Reshaping a minibinder against the transcriptional regulator MntR

The binder covers a largely hydrophobic, helical surface of the bacterial transcriptional regulator MntR, edged by exposed backbone groups and a polar stretch near the N terminus.

Target sequence: MSEQRLSASLEDYLKAILLSSREHGAVRPRDIVERLRVSGPSVTEALQNLRSRGLVNYLPYEAVSLTEAGQRYADEVLHRHRLLRRFLREVLLLDAAVADAGACLMEHVVSPAIIERMLDYAAFLEQCGVDEASGGFRRYLEEHGRNDDDGADGRP

Starting binder, with 64 residues in three helices: MSEEEEAKRLTKALIPVFKEIRKRNGDDDEEENEKIMKKLEKFLSKLTVKQLKLLLEFLKIELS

Structures and outcomes alike are computed rather than measured, with each change judged by how a structure prediction model scores the interface.

At the outset, binder Phe18, Phe43 and Phe58 cover the hydrophobic surface, while binder Arg22, Asn25, Glu32, Gln51 and Glu62 supply hydrogen bonds. Each variant is built from and compared with the parent, the best design so far. Replaced residues always belong to the binder, and the partners they contact to the target.

The first variant combines Asp27→Val, in a loop that grazes target Arg5, Leu6 and His108, with Ile36→Leu, where helix 2 just reaches Ala8 and Val109. It outperforms the start in silico and becomes the parent. Val27 now rests on target Arg5 and Leu36 on Leu105, while binder Glu32 gains a hydrogen bond to the Ser9 backbone. Closer packing probably helps, though neither replacement is tested alone.

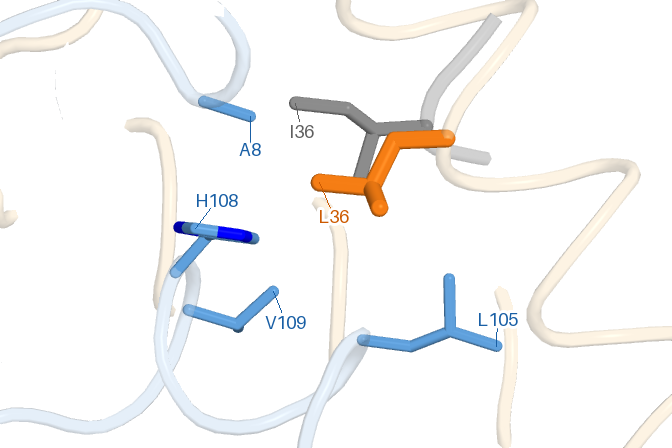
Ile36→Leu, with the old side chain gray, the new one orange, and target Ala8, Leu105, His108 and Val109 blue. Here and below, any dashes link polar atoms that lie close in one sampled model; the description keeps to bonds found in a majority of the models.

Lys39→Leu, Leu47→Pro and Phe58→Tyr alter residues lying against, respectively, target Leu105, Leu94, and the patch of Phe87, Arg117 and Tyr121. Predicted affinity is far lower, and the parent stays. No reliable pose emerges, but proline may distort the loop, or the tyrosine hydroxyl may be costly to bury.

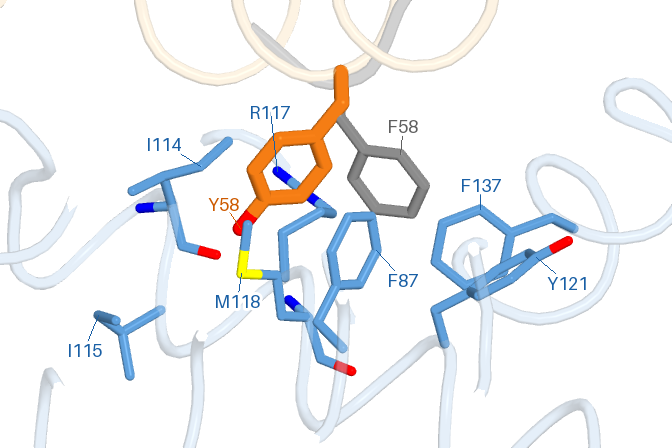
Phe58→Tyr, overlaid on the parent's pose, near target Phe87, Arg117, Met118 and Tyr121.

The next variant carries Leu36→Lys, Leu55→Tyr and Glu62→Lys. Leu36 touches target Leu105, Leu55 skims Phe87 and Met106, and Glu62 hydrogen-bonds to Ser111 beside Ile114. The set is greatly inferior by the score and is dropped. The binder cannot be placed with confidence, and a charge at hydrophobic position 36 is one plausible cause.

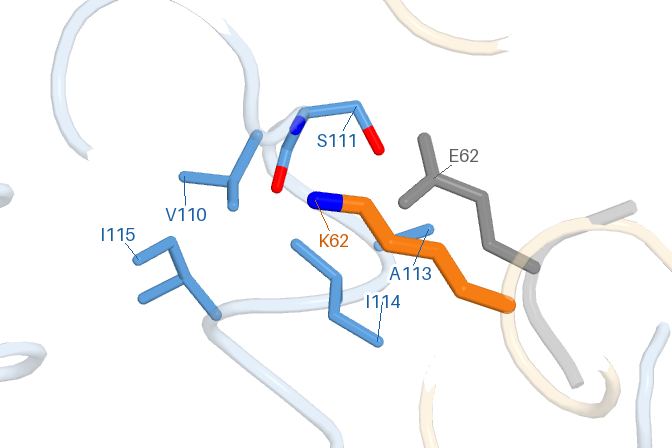
Glu62→Lys, overlaid on the parent's pose, near target Ser111 and Ile114.

Glu32→Asp shortens a helix 2 residue that touches target Ser7 and Ala8 and hydrogen-bonds to the backbone of Ala8 and Ser9. This is expected to enhance affinity and is carried forward. Asp32 keeps those contacts, and binder Leu36 now also reaches His108. The shorter acid may cap the start of the target helix with less flexibility, drawing helix 2 closer.

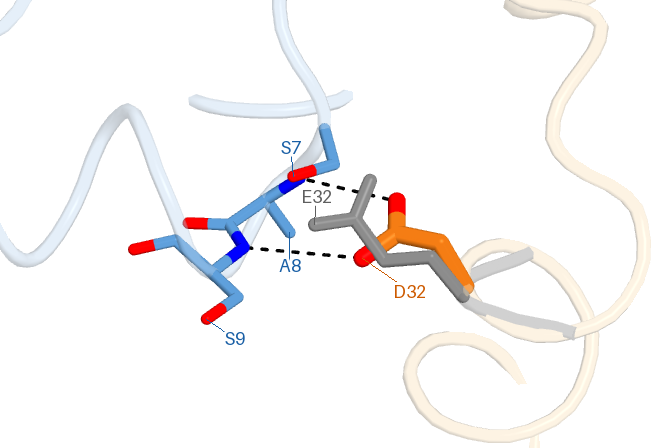
Glu32→Asp beside target Ser7, Ala8 and Ser9, with the old binder overlaid on the new pose.

Phe18→Asn, Thr48→His and Leu54→Val come together. Phe18 covers target Met106 and Val109, loop residue Thr48 has no lasting partner, and Leu54 meets Leu92. The variant underperforms badly in silico and is discarded. The binder shifts: His48 reaches target Leu141, Gly145 and Arg146, Asn18 keeps only Val109, and binder Phe43 leaves Leu88 and Leu94. New peripheral contacts apparently cannot repay a disturbed center.

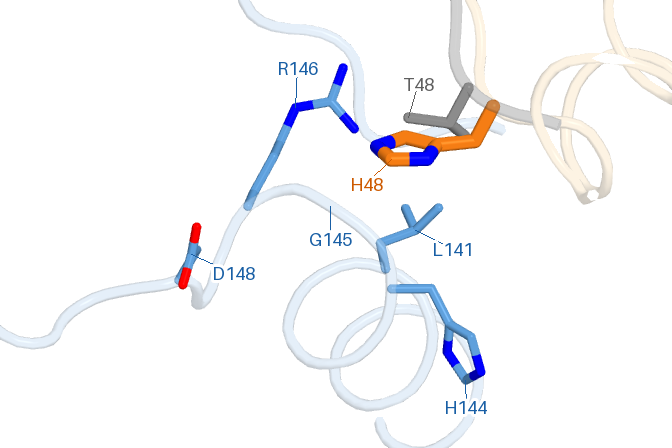
Thr48→His with target Leu141, Gly145 and Arg146.

Glu3→Val, away from the interface, accompanies Phe18→Tyr, over target Met106 and Val109, and Leu36→Phe, against Leu105 and His108. The combination is predicted to be very harmful and is not kept. No trustworthy pose results, perhaps because the larger side chains crowd the interface.

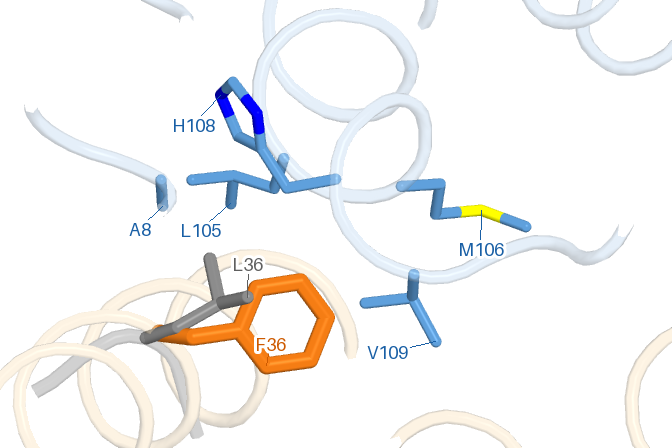
Leu36→Phe, overlaid on the parent's pose, near target Ala8, Leu105 and His108.

Another variant introduces Glu3→Asp, Asn25→Asp and Glu62→Asp. Glu3 has no partner, Asn25 hydrogen-bonds to the backbone of target Val109 and touches Ser111, and Glu62 lies on Ile114. Predicted affinity is essentially unchanged, so the parent remains. Asp25 forms a salt bridge with target Arg5 and Asp62 a hydrogen bond with Ser111, but binder Ile21 loses Val109 and Ile114. Gains and losses may cancel.

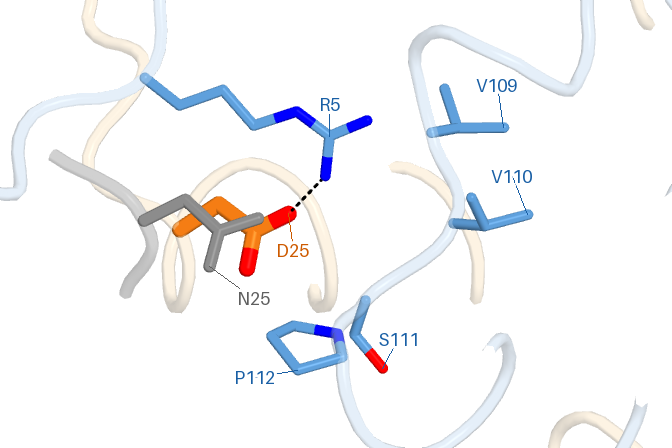
Asn25→Asp with target Arg5, Val109 and Ser111.

Glu3→His and Asn25→Lys revisit the free position and the partner of target Val109 and Ser111, joined by Ile61→Gln, where helix 3 rests on Arg117. This variant is superior by the score and becomes the parent. Lys25 lies against target Arg5 despite their like charges, Gln61 only brushes Ile114 and Arg117, and His3 has no partner. These contacts do not explain the gain, although helix 3 also repacks around target Leu92 and Tyr121.

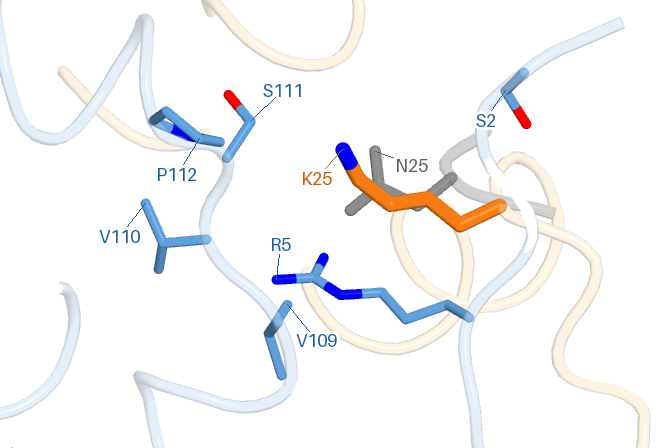
Asn25→Lys with target Arg5, Val109 and Ser111.

Val27→Tyr, Leu54→Val and Gln61→Tyr change residues that meet, in turn, target Arg5, Tyr121 and, faintly, Ile114 and Arg117. They are expected to reduce affinity sharply and are rejected. Tyr27 moves to target Leu6, Val54 meets Leu92, and Tyr61 hydrogen-bonds to Arg117. Binder Leu59 loses Val110 and Glu62 loses contacts with Ser111, suggesting that the end of helix 3 sits less well.

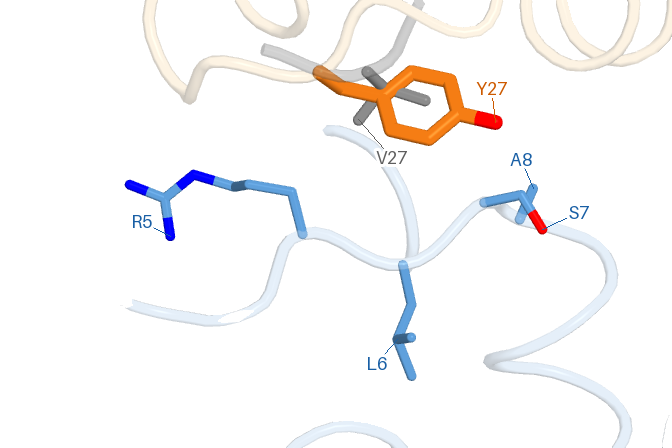
Val27→Tyr with target Arg5, Leu6, Ser7 and Ala8.

Pro16→Ala in helix 1 and Lys50→Arg in helix 3 replace residues without a persistent target contact. The variant is level with the parent by the score and is not adopted. Neither new side chain engages MntR, which probably explains the tolerance.

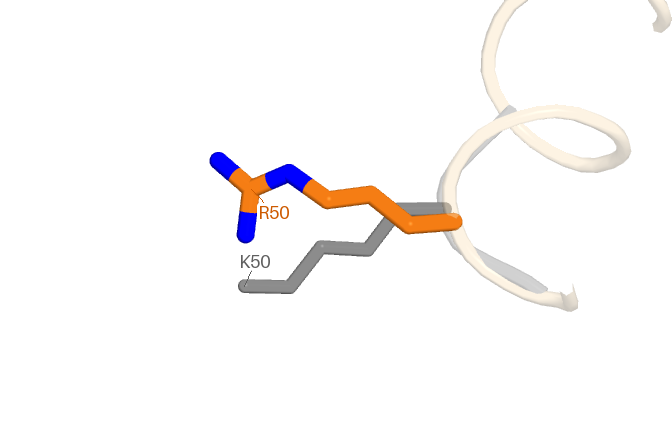
Lys50→Arg, with no target residue near enough to draw.

Leu40→Met changes a helix 2 contact with target Leu105, while Thr48→Asn changes an unengaged loop residue. The pair is predicted to be harmless but no advance, so the parent stands. Met40 touches both Leu105 and Met106, and its flexible hydrophobic chain seems an adequate substitute.

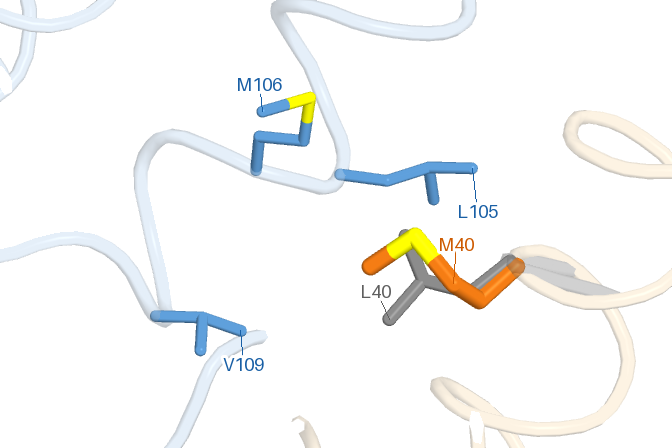
Leu40→Met with target Leu105, Met106 and Val109.

Phe18→Met replaces the ring over target Met106 and Val109, and Glu62→Asp shortens the acid at Ser111 and Ile114. Predicted affinity hardly moves, and neither is retained. Met18 holds only Val109, while Asp62 preserves the hydrogen bonds to Ser111. Each apparently keeps enough of the original chemistry.

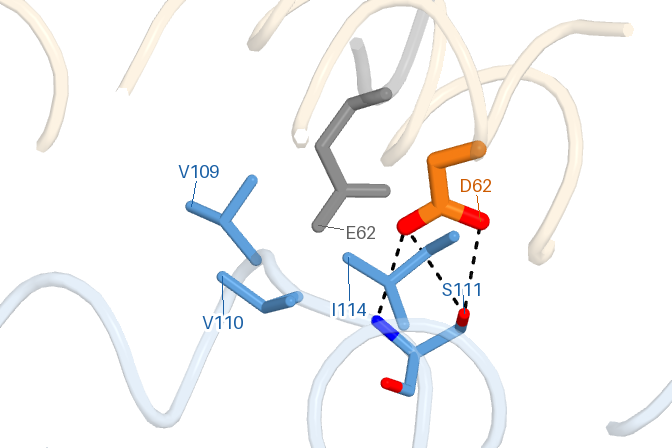
Glu62→Asp with target Ser111 and Ile114.

Leu36→Val trims the side chain nestled among target Ala8, Leu105 and His108. It underperforms in silico, so leucine stays. Val36 scarcely reaches Leu105, and binder Arg22 loses its hydrogen bond to the His108 backbone. Like the original isoleucine, valine branches near the backbone and probably fills this site less well.

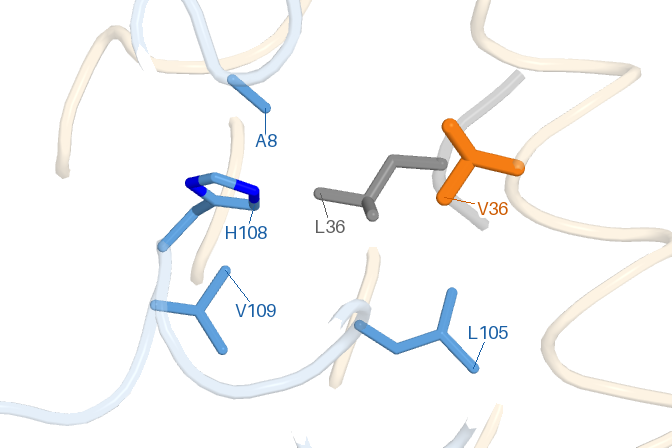
Leu36→Val with target Ala8, Leu105, His108 and Val109.

Asp32→Leu, Leu40→Gly and Phe58→Trp affect the hydrogen bonds to target Ala8 and Ser9, a contact with Leu105, and the ring among Phe87, Arg117, Met118 and Tyr121. Far inferior by the score, the variant is set aside. Its pose is uncertain, but lost capping, a glycine-weakened helix or an oversized ring could each contribute.

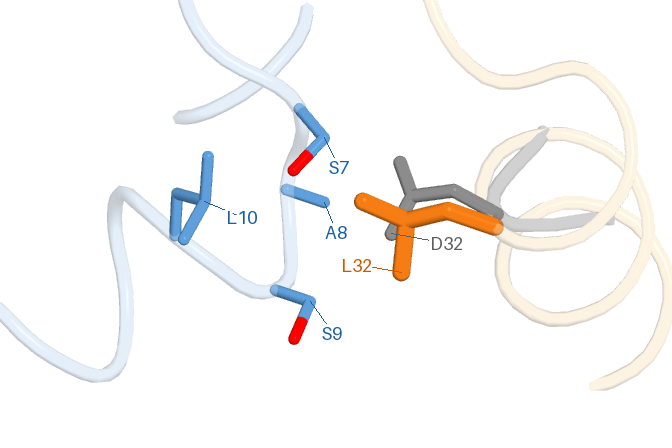
Asp32→Leu, overlaid on the parent's pose, near target Ser7, Ala8 and Ser9.

Leu40→Trp alone enlarges a residue resting on target Leu105. Predicted affinity is lower, and the parent is kept. Trp40 reaches Leu105 and Met106, as methionine does, but the binder shifts, parting its Phe18 from Met106 and breaking the hydrogen bond from its Arg22 to His108. The rigid ring is probably too bulky here.

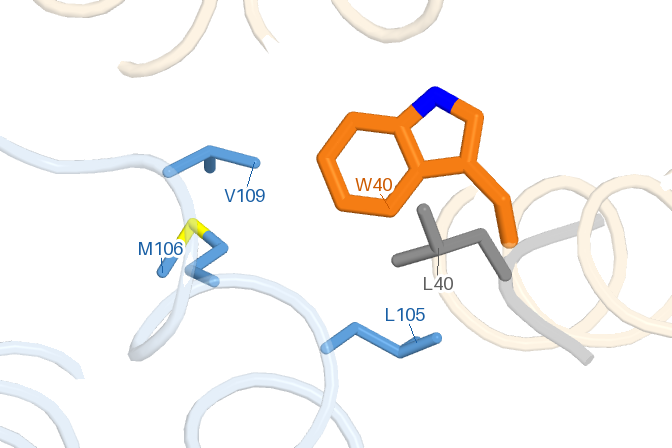
Leu40→Trp with target Leu105, Met106 and Val109.

Ile21→Met and Lys39→Ala alter contacts with target Val109 and Leu105, respectively. Together they are predicted to be harmful and go no further. Met21 spreads across Val109, Val110 and Ile114, and Ala39 still touches Leu105. However, binder Arg22 leaves Val109 and Glu62 loses its bond to the Ser111 backbone, so the added packing may come at its neighbors' expense.

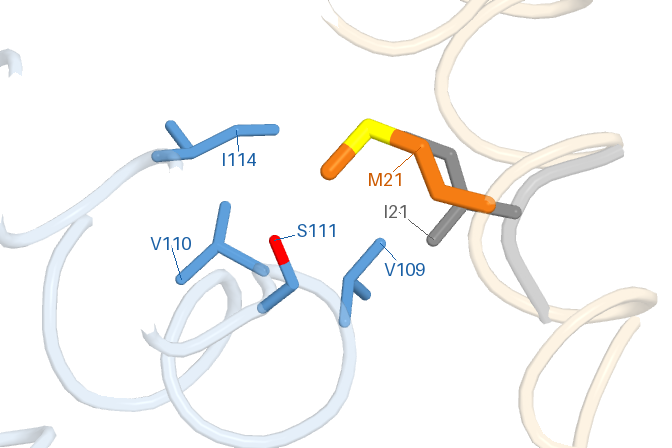
Ile21→Met with target Val109, Val110 and Ile114.

Arg22→Leu is paired with Lys39→Phe. Arg22 hydrogen-bonds to the backbone of target His108 and leans on Val109, while Lys39 lies along Leu105. The variant severely underperforms in silico and is dropped. There is no dependable pose to inspect, though leucine's inability to make that hydrogen bond may matter.

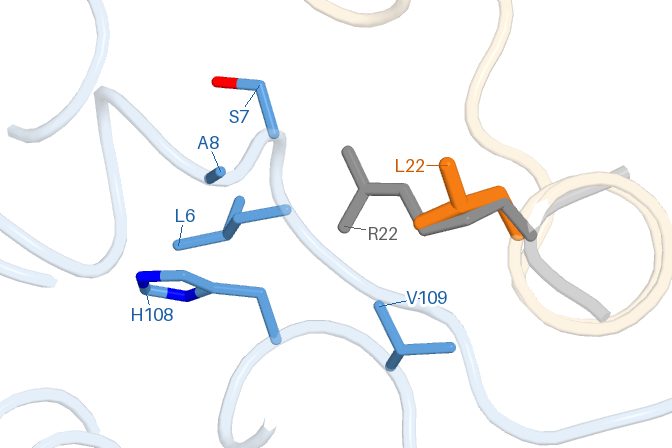
Arg22→Leu, overlaid on the parent's pose, near target His108 and Val109.

Phe18→Tyr, Lys25→Glu and Phe43→Lys change the ring over target Met106 and Val109, the neighbor of Arg5, and the ring among Leu88, Leu94, Val98 and Gly102. Predicted affinity is much lower, leaving the parent in place. The model finds no convincing arrangement, and lysine in a hydrophobic pocket is a likely, though unisolated, cause.

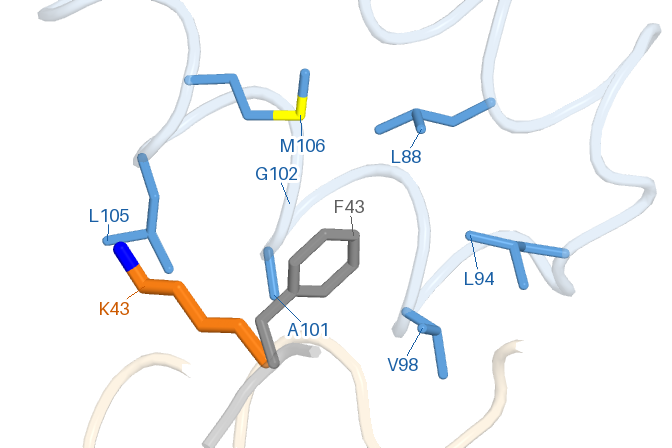
Phe43→Lys, overlaid on the parent's pose, near target Leu88, Leu94, Val98 and Gly102.

The best design overall carries Glu3→His, Asn25→Lys, Asp27→Val, Glu32→Asp, Ile36→Leu and Ile61→Gln. It is far superior to the start by the score, and its interface is predicted with confidence.

Final sequence: MSHEEEAKRLTKALIPVFKEIRKRKGVDDEEDNEKLMKKLEKFLSKLTVKQLKLLLEFLKQELS

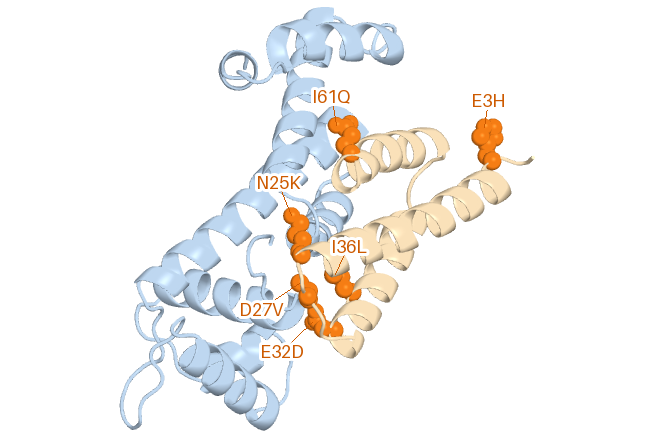
The final complex, with the target pale blue, the binder pale orange, and side chains that differ from the start as orange spheres.

Against MntR, the predictions favor a closely fitted hydrophobic center. On the binder, that means leucine rather than valine at 36 and leucine or methionine at 40, both against target Leu105, with phenylalanine or methionine at 18 over Val109. Binder Phe43 and Phe58 occupy the pockets around target Leu88 and Phe87, although their replacements are tested only alongside others.

At the rim, the predictions favor hydrogen bonding, most clearly from binder Asp32 to the backbone of target Ala8 and Ser9. They also support keeping binder Arg22 for His108 and an acid at 62 for Ser111. They disfavor tryptophan at 40 and combinations that put charge or extra aromatic bulk into the center, and they give little reward to new contacts that displace established ones.